# Mutational analysis of an antibody Fv designed against NADH-cytochrome b5 reductase 1

The target was the FAD-binding FR-type domain of *Lodderomyces elongisporus* NADH-cytochrome b5 reductase 1: DKFQKFPLISKTQVSHNSAIYRFGLPNPTDTLNLPIGQHISIGTIIDGKEVVRSYTPISLGDQQGHFDLLIKTYENGNISRHVAEKQVGDFVEIRGPKGFFTYT

The starting antibody Fv was: VH: EVQLQESGAELMKPGASVKISCKATGYNLVGYALEWIKQRPGHSLEWIGEIRPKSGIIYYNEKVKGKVTFTADASSNTAYMQLSSLTSEDSAVYYCARESLNKSYWGQGTTLTVSS VL: DIELTQSPATLSVTPGDSVSLSCRASQSIDEDLHWYQQKSHESPRLLIKYIEMSLSGIPSRFSGSGSGTDFTLSINSVETEDFGVYFCQQSNNYPYTFGGGTKLDIK

Computed backbone of the complex, before any changes:
């Protein structure tokens, strides 16, 4: 599927360089349609170029209203630093396989 | 609406130089890298290189090093590719292109014909 | 340079047929494989990014698959508007490279 904006709704630090990032879905009953064993991608533009990295959510597939990513932040990791710099309420561009999520 | 508008067709003699323009509308040229692509008649696409106007970084395909120069002018929101010492091998359609997360924008192409 | 080899070079089909176009990379390019369609006298049109990501407005009959070095563009039930040349392109490493193309012709 294509990149869509998801708001960061919470960040929970789990180690000095790792956190659980919770992203909201538009409605509290929404779920992701992410098949088991599939991943999603976070993307951004750095110096005018697209940068993309894949992650597997840690939340259950039937979780309603949000999904969670565990991300370890590396000093030279473009995407992990991009996400680590976000505040609650900020948006992140995320995609999954076809049918991952469709806004109405 | 994002668009890339290239300059018109060129008919040139061997040994001359030509400058092809790519005018961006609907976005600030400085914010995105721009790709230049060559296509000879009946051939595949060949990547010429990339300019990143914000940082000033330029990458040229080694195959065209010394033949091609990229520039960008923020005030006119226009990028340029200059080809020098033209030969018949430079006869092709030249495209500029910009990529983003969900979108791809290509110029309409500039046909260059080098003929004696 | 990373070489992309497309096969077959030409594919002649009747509208309604389903087809698969192959692109093979000379080394792993991860997910950085994209598919373009080019019709006569037109600029290339990006169909699919990152193996399987369809761009907005691309008919659902187009899909991509593969990994690493072997990639496929599938067209289910070809329509007359689909005839043209299809190119794969990698963005894993500079210089970016394109395959030689597969021409999809009407039988």
């Amino acid at each position: 599927d294509k990149f869509q904006k998801f708001p960061l709704i919470s960040k929970t630090q789990v180690s000095h360089n790792s956190a659980i990032y919770r992203f909201g879905l538009p409605n509290p009953t929404d779920t992701l349609n992410l098949p088991i064993g599939q991943h999603i991608s976070i993307g951004t533009i750095i110096d005018g170029k697209e940068v993309v990295r894949s992650y597997t959510p840690i939340s259950l597939g039937d979780q309603q209203g949000h999904f969670d990513l565990l991300i370890k932040t590396y000093e030279n990791g473009n995407i992990s630093r991009h996400v680590a710099e976000k505040q609650v309420g900020d948006f992140v561009e995320i995609r999954g396989p076809k049918g991952f999520f469709t806004y109405t | 609406e994002v668009q890339l508008q290239e300059s018109g067709a060129e008919l040139m003699k061997p040994g001359a130089s030509v400058k092809i323009s790519c005018k961006a509308t609907g976005y600030n040229l400085v914010g995105y890298a721009l790709e230049w692509i060559k296509q000879r008649p009946g051939h595949s696409l060949e990547w010429i290189g990339e300019i990143r106007p914000k940082s000033g970084i330029i990458y040229y395909n080694e195959k065209v090093k010394g033949k091609v120069t990229f520039t960008a002018d923020a005030s006119s929101n226009t990028a340029y590719m200059q080809l020098s010492s033209l030969t018949s091998e430079d006869s092709a359609v030249y495209y500029c292109a910009r990529e983003s997360l969900n979108k791809s924008y290509w110029g309409q192409g500039t046909t260059l014909t080098v003929s004696s | 340079d990373i070489e992309l080899t497309q096969s077959p070079a030409t594919l002649s089909v009747t509208p309604g047929d389903s087809v698969s176009l192959s692109c093979r990379a000379s080394q792993s390019i991860d997910e950085d494989l994209h598919w373009y369609q080019q019709k006569s006298h037109e600029s290339p049109r990006l169909l699919i990014k990152y193996i399987e990501m369809s761009l907005s407005g691309i008919p659902s009959r187009f899909s991509g698959s593969g990994s690493g070095t072997d990639f496929t563009l599938s067209i289910n039930s070809v329509e007359t508007e689909d005839f043209g040349v299809y190119f794969c392109q990698q963005s894993n490493n500079y210089p970016y490279t394109f395959g030689g193309g597969t021409k999809l012709d009407i039988k």

All structures and binding effects described here were computed, and none was measured. Residues are numbered sequentially along each chain.

The site comprised target strand residues between Ser41 and Ser54, the intervening Asp47–Gly48 turn, and nearby Lys2, Phe3, Glu93 and Arg95. Initially, heavy-chain CDR-H1 and CDR-H2 met the turn and target Lys49, while CDR-H3 lay against target Phe3 and the strands. Light-chain CDR-L2 reached target Glu50, Val52 and Arg95. Each candidate was built on and compared with the reference, the best design so far, and its mutations were carried forward only if it became the new reference.

## Heavy-chain Arg52Lys, Leu101Gly and Asn102Ser

Together, Arg52Lys, Leu101Gly and Asn102Ser were predicted to impair binding severely. In the reference, heavy-chain Arg52 formed a salt bridge with target Asp47, Leu101 lay across target Phe3, Gly43 to Ile45, Glu50 and Glu93, and heavy-chain Asn102 hydrogen-bonded to the Phe3 backbone. The candidate could not be placed reliably, so lost hydrophobic packing was only a plausible explanation.

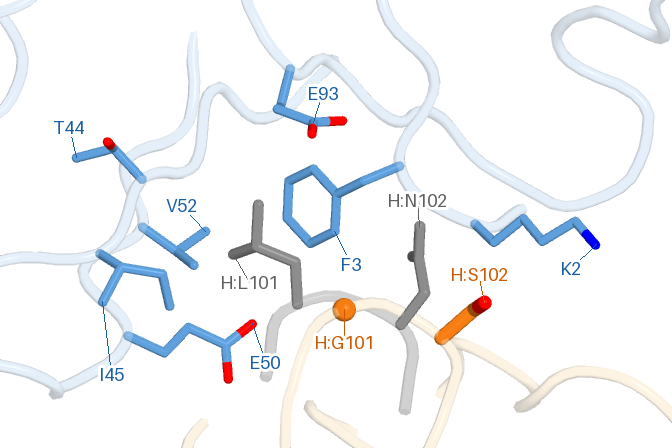
Heavy-chain Leu101Gly and Asn102Ser are overlaid on the reference pose, with old side chains gray, new ones orange and target residues, including Phe3 and Glu50, blue. In every panel, a dashed line is a polar contact in that particular model; the text counts only contacts that most of the models share.

## Heavy-chain Arg52Ile, Ser100Asn and Leu101Ser

The candidate with Arg52Ile, Ser100Asn and Leu101Ser scored far below the reference. Isoleucine removed the charge facing target Asp47, and serine left little hydrophobic surface for target Phe3. Heavy-chain Ser100 had only grazed the target. Without a dependable model of the complex, the new contacts remained unknown.

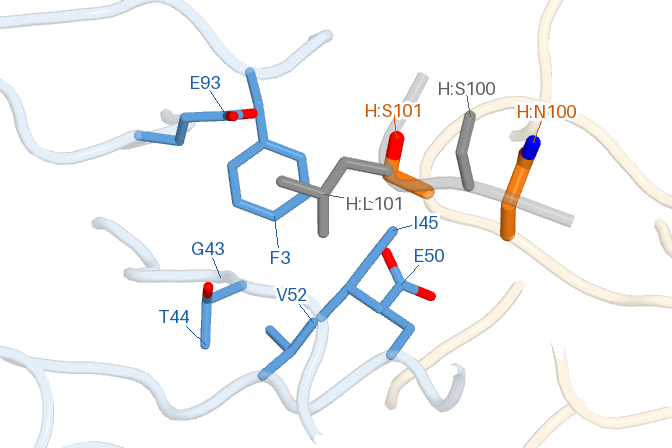
Heavy-chain Leu101Ser and Ser100Asn are shown with target Phe3, Ile45 and Glu50.

## Heavy-chain Ser100Asp

Ser100Asp, in CDR-H3, was predicted to improve binding and gave the new reference. Serine had brushed target Ile45 and Glu50, whereas aspartate made a backbone hydrogen bond with that glutamate, as did neighboring heavy-chain Leu101. Light-chain Glu31 gained a hydrogen bond to target His39, although some packing was lost elsewhere. Because an acid would not attract glutamate, the benefit probably arose from how the loop was seated.

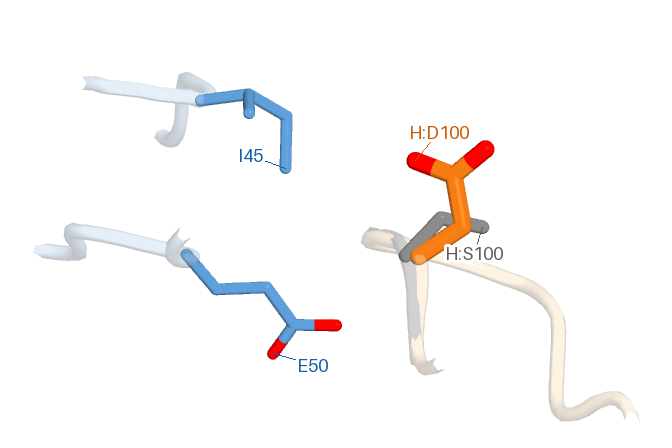
Heavy-chain Ser100Asp appears beside target Ile45 and Glu50.

## Heavy-chain Gly31Ser, light-chain Met53Arg and Tyr96Lys

Combining Gly31Ser, Met53Arg and Tyr96Lys was computed to be highly unfavorable. Light-chain Arg53 gained a salt bridge to target Glu50 but put positive charge beside target Arg95, where methionine had packed. Light-chain Lys96 replaced a hydrogen bond to target Lys49 with another like-charge pairing, and heavy-chain Glu35 lost its bridge to that lysine. Heavy-chain position 31 stayed peripheral, leaving repulsion the likelier cause.

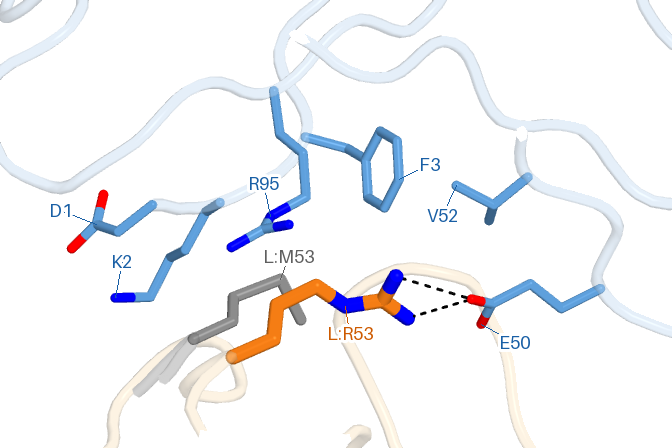
Light-chain Met53Arg is shown with target Phe3, Glu50 and Arg95.

## Light-chain Met53Gln

With Met53Gln alone, the Fv was predicted to bind worse. This CDR-L2 methionine had rested against target Lys2, Phe3 and Arg95. Glutamine kept the Arg95 contact and hydrogen-bonded to target Ser41, but left Lys2 and Phe3. The polar bond apparently did not repay the loss of nonpolar packing.

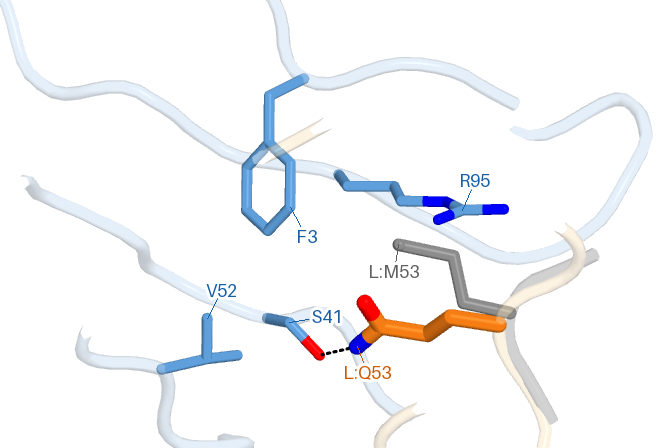
Light-chain Met53Gln is shown near target Phe3, Ser41 and Arg95, with the reference overlaid on the new pose.

## Heavy-chain Glu50Trp

Glu50Trp, in CDR-H2, was predicted to be very damaging. The glutamate had packed against target Lys49 and paired with its charge, while tryptophan scarcely reached it. Backbone hydrogen bonds to target Asp47 and Glu50 also disappeared, suggesting that the bulky ring disturbed the surrounding fit.

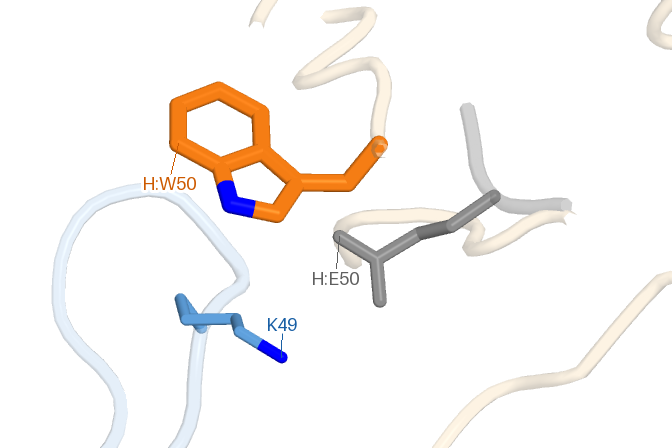
Heavy-chain Glu50Trp is drawn with target Lys49.

## Heavy-chain Glu99Ser, light-chain Tyr50Trp and Tyr94His

The candidate carrying Glu99Ser, Tyr50Trp and Tyr94His scored above the reference and replaced it. Heavy-chain Glu99 had sat near the like charge of target Glu50; serine instead hydrogen-bonded to target Lys49 and Glu50. Light-chain Trp50 kept the tyrosine's packing on target Phe3 and Val52, and lay against target Glu50 rather than hydrogen-bonding to it. Light-chain His94 made no persistent contact, and heavy-chain Glu50 lost its salt bridge. Relieved repulsion and broader aromatic packing may both have helped, but neither was tested alone.

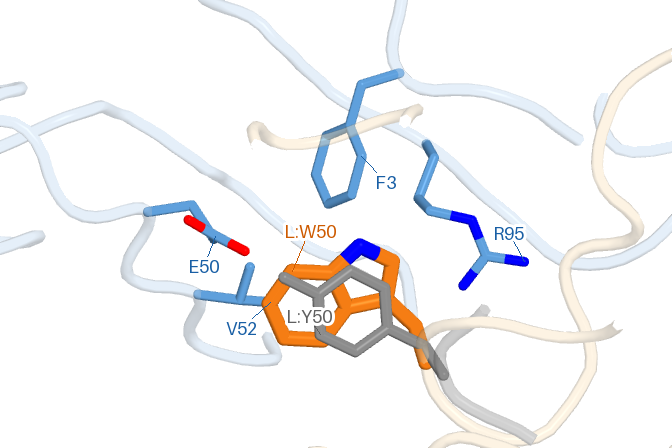
Light-chain Tyr50Trp appears among target Phe3, Glu50, Val52 and Arg95.

## Heavy-chain Tyr32Ile, Ala33Ile and Asn102Arg

Tyr32Ile, Ala33Ile and Asn102Arg yielded an Fv predicted to bind far worse. Heavy-chain Tyr32 had been marginal, but Ala33 had paired its backbone with target Gly48, and heavy-chain Asn102 had bonded to the target Phe3 backbone. Larger side chains may have crowded these close approaches, although no trustworthy pose was available to show it.

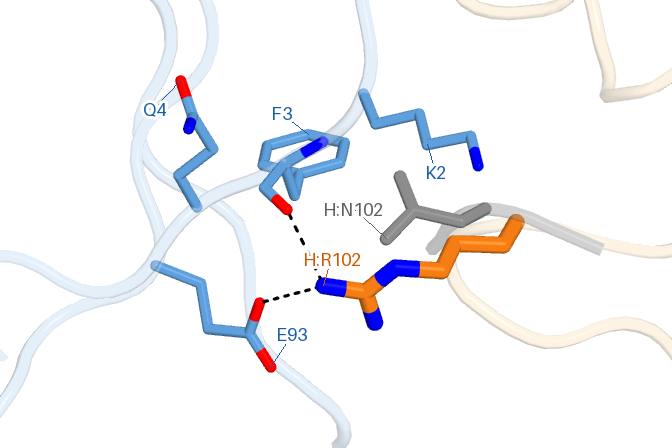
Heavy-chain Asn102Arg is shown with target Lys2, Phe3, Gln4 and Glu93.

## Heavy-chain Tyr32Asp, light-chain Met53Asn and Ser54Gly

Tyr32Asp, Met53Asn and Ser54Gly were jointly computed to be strongly unfavorable. Light-chain Asn53 still met target Arg95 but lost the methionine's reach to target Asp1 and Lys2. Light-chain Gly54 gave up faint contacts, and heavy-chain Asp32 remained at the edge of target Gly48. The retreat at position 53 resembled that of glutamine, though its share of the effect was not isolated.

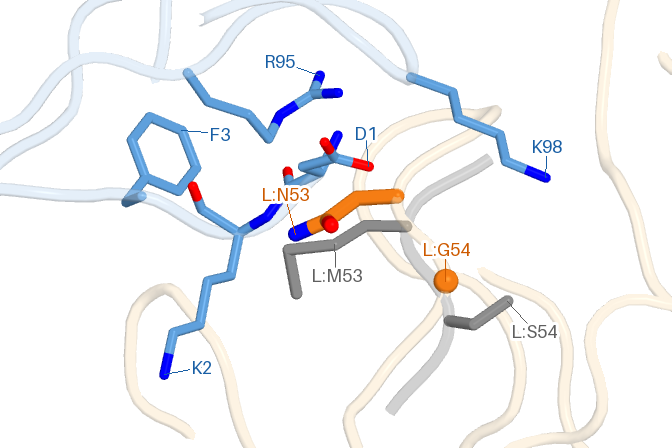
Light-chain Met53Asn and Ser54Gly are drawn with target Asp1, Lys2, Arg95 and Lys98.

## Heavy-chain Asp100Tyr and Leu101Phe, light-chain Trp50Gln

Introducing Asp100Tyr, Leu101Phe and Trp50Gln was predicted to impair binding greatly. Heavy-chain Leu101 and light-chain Trp50 had both packed against target Phe3 and Glu50. Adding rings to CDR-H3 while removing one from CDR-L2 could have spoiled this shared surface, but the candidate's placement was too uncertain to tell.

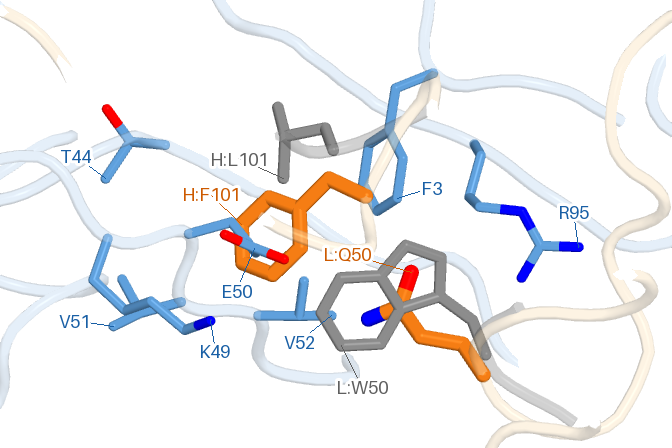
Heavy-chain Leu101Phe and light-chain Trp50Gln are overlaid on the reference pose near target Phe3, Glu50 and Val52.

## Heavy-chain Gly31Asp, Ile57Lys and Lys103His

Gly31Asp, Ile57Lys and Lys103His were together predicted to be advantageous, and this candidate became the reference. Before and after, position 31 only skimmed target Gly48, position 57 only skimmed target Asp47, and position 103 had no lasting contact. A lysine near that aspartate might offer longer-range attraction, but the contacts did not explain the gain.

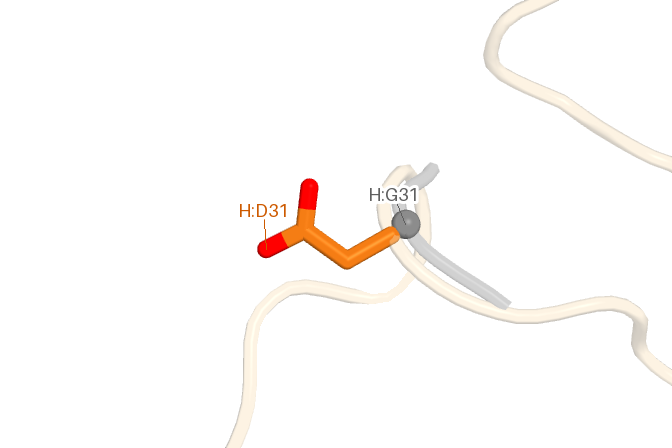
Heavy-chain Gly31Asp is shown with no target residue close enough to draw.

## Heavy-chain Ser55Asp and Ser99Asn, light-chain Leu55Trp

With Ser55Asp, Ser99Asn and Leu55Trp, the candidate scored far below the reference. Heavy-chain Asp55 set a negative charge against target Asp47, to which serine had hydrogen-bonded. Heavy-chain Asn99 lost the bonds to target Lys49 and Glu50, and light-chain Trp55 found no stable partner. Either serine replacement could have been costly, since each removed a small hydroxyl suited to a charged neighbor.

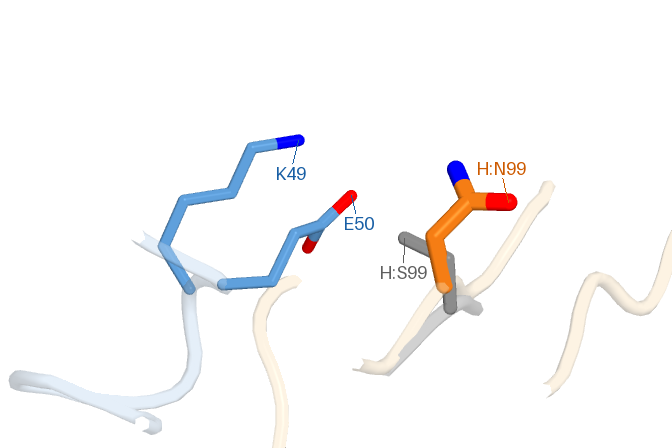
Heavy-chain Ser99Asn appears beside target Lys49 and Glu50.

## Heavy-chain Ala33Tyr and Leu101Ser, light-chain Ser54Thr

The combination of Ala33Tyr, Leu101Ser and Ser54Thr was predicted to be severely damaging. Heavy-chain Ser101 hydrogen-bonded to target Glu50 but surrendered the leucine's packing on target Phe3, Gly43 and Glu93. Heavy-chain Tyr33 kept the backbone bond to target Gly48, yet heavy-chain Glu35 and Ser99 lost their hold on target Lys49, perhaps through crowding by the ring. Light-chain Thr54 remained marginal.

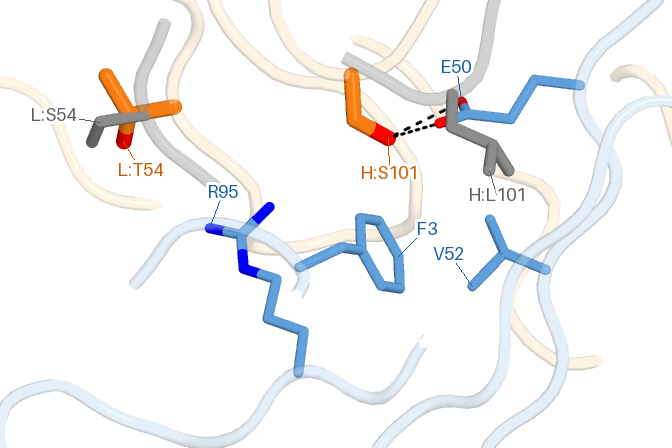
Heavy-chain Leu101Ser and light-chain Ser54Thr are shown near target Phe3, Glu50 and Arg95, with the reference overlaid on the new pose.

## Heavy-chain Asp31Thr and Glu50Asp, light-chain Ser54Asp

Asp31Thr, Glu50Asp and Ser54Asp were predicted to be tolerated, scoring about level with the reference, which was retained. Light-chain Asp54 formed a new salt bridge with target Lys98. Heavy-chain Asp50 lost an already faint contact with target Lys49, and heavy-chain Thr31 stayed peripheral. The bridge may have been worth little at the rim of the site, or offset by the other mutations.

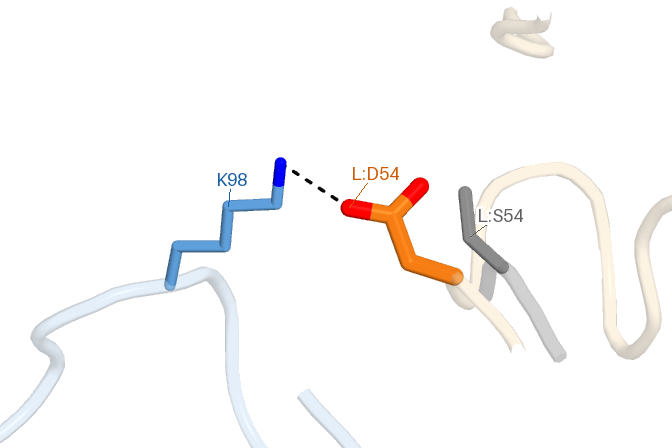
Light-chain Ser54Asp is drawn with target Lys98.

## Heavy-chain Ser99Glu and Asp100His, light-chain Trp50Tyr

The Fv bearing Ser99Glu, Asp100His and Trp50Tyr was predicted to bind much worse. Restoring heavy-chain Glu99 exchanged the serine's hydrogen bonds for a like charge near target Glu50, while light-chain Tyr50 lacked the tryptophan's packing on target Phe3. Heavy-chain His100 made only slight contact. This agreed with the earlier gain from the opposite mutations at positions 99 and 50, again without separating them.

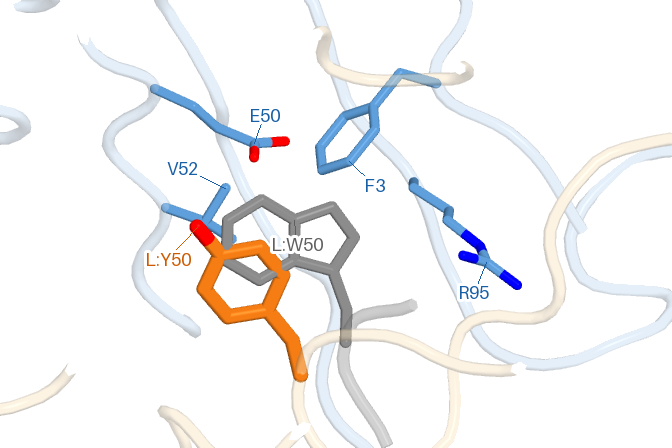
Light-chain Trp50Tyr appears among target Phe3, Glu50 and Val52.

## Heavy-chain Leu101Tyr

Leu101Tyr alone was computed to be highly unfavorable. Tyrosine kept the leucine's partners and extended to target Thr44 and Ile45. However, heavy-chain Asn102 lost both its hydrogen bond and its packing with target Phe3, and heavy-chain Ser99 lost its bond to target Lys49. The larger side chain seemed to gain contact by displacing its neighbors.

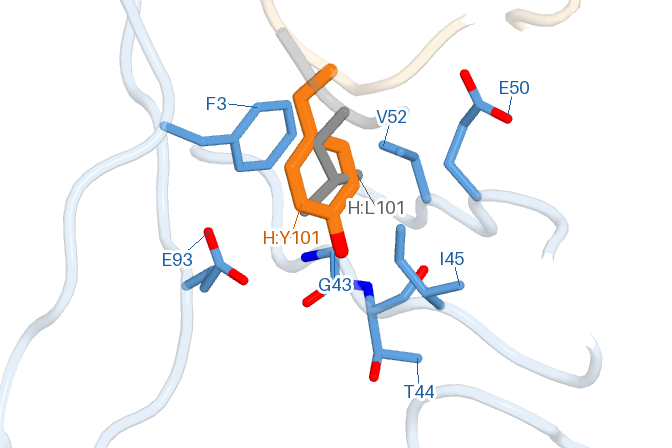
Heavy-chain Leu101Tyr is shown with target Phe3, Thr44, Ile45 and Glu93.

## Heavy-chain Tyr32Val, Ser99Asn and Leu101Arg

Tyr32Val, Ser99Asn and Leu101Arg together scored far below the reference. Heavy-chain Arg101 formed salt bridges with target Glu50 and Glu93 but no longer covered target Gly43. Heavy-chain Asn99 lost the serine's bonds, Val32 stayed marginal, and Asn102 again released target Phe3. Charge pairing apparently could not compensate for disrupted CDR-H3 contacts.

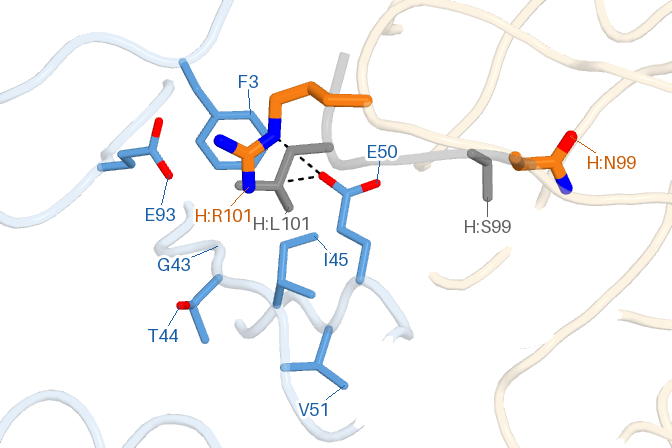
Heavy-chain Leu101Arg and Ser99Asn are drawn with target Phe3, Glu50 and Glu93.

## Heavy-chain Asp31Glu and Leu101Asn, light-chain Tyr96His

Asp31Glu, Leu101Asn and Tyr96His were predicted to impair binding sharply. Heavy-chain position 31 had been peripheral, whereas light-chain Tyr96 had rested against target Lys49. Asparagine resembles leucine in size but is polar, and probably suited target Phe3 poorly. No reliable pose emerged to test this interpretation.

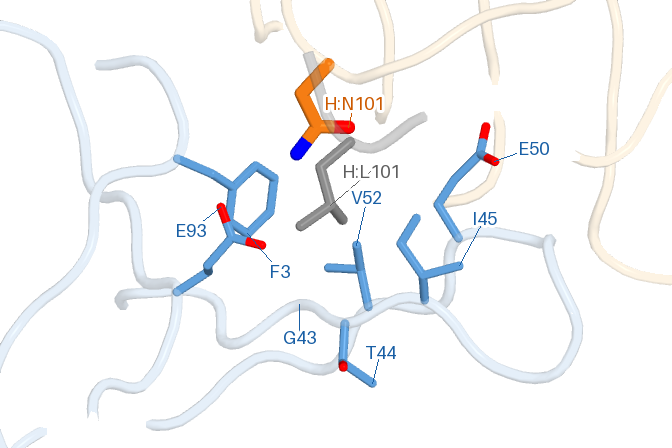
Heavy-chain Leu101Asn is overlaid on the reference pose near target Phe3, Gly43, Glu50 and Glu93.

## The final design and the preferences of the site

The best design carried heavy-chain Gly31Asp, Ile57Lys, Glu99Ser, Ser100Asp and Lys103His, with light-chain Tyr50Trp and Tyr94His. It was predicted to bind far better than the starting Fv, through a confidently modelled interface.

Its sequence was: VH: EVQLQESGAELMKPGASVKISCKATGYNLVDYALEWIKQRPGHSLEWIGEIRPKSGKIYYNEKVKGKVTFTADASSNTAYMQLSSLTSEDSAVYYCARSDLNHSYWGQGTTLTVSS VL: DIELTQSPATLSVTPGDSVSLSCRASQSIDEDLHWYQQKSHESPRLLIKWIEMSLSGIPSRFSGSGSGTDFTLSINSVETEDFGVYFCQQSNNHPYTFGGGTKLDIK

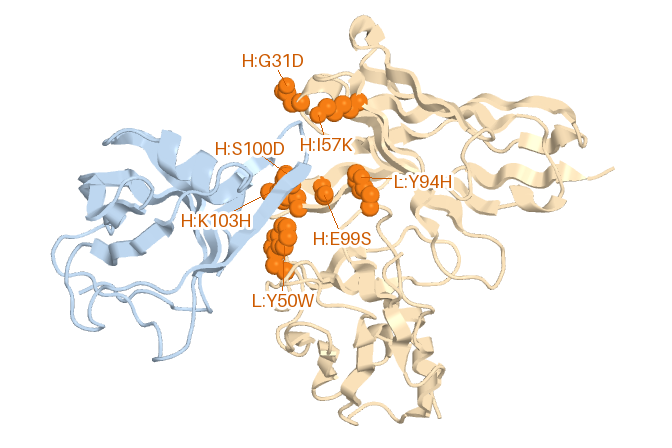
The final complex is shown with the target pale blue, the binder pale orange and side chains differing from the start as orange spheres.

The predictions favored a closely fitted nonpolar surface around target Phe3, supplied by heavy-chain Leu101 and light-chain Trp50 and Met53, with heavy-chain Asn102 bonding to the target backbone. Every candidate that replaced the leucine or methionine scored lower, although only Leu101Tyr and Met53Gln were tested alone. Aspartate at heavy-chain position 100 was the only individually isolated gain.

Along target Asp47 to Glu50, the models favored small residues at close range: heavy-chain Ala33 against the turn, and hydroxyls at heavy-chain Ser55 and Ser99. Heavy-chain Arg52 and light-chain Tyr96 packed against target Lys49. Complementary charges joined heavy-chain Glu35 to target Lys49, light-chain Lys49 to target Glu50, and light-chain Glu52 to target Arg95, while light-chain Glu31 hydrogen-bonded to target Ser41 and Ser54.

The predictions disfavored added bulk at heavy-chain positions 50 and 101 and, judging from combined mutations, like charges beside target Asp47, Lys49, Glu50 or Arg95. Overall, they favored preserving the packing around target Phe3 over trading it for new hydrogen bonds or salt bridges.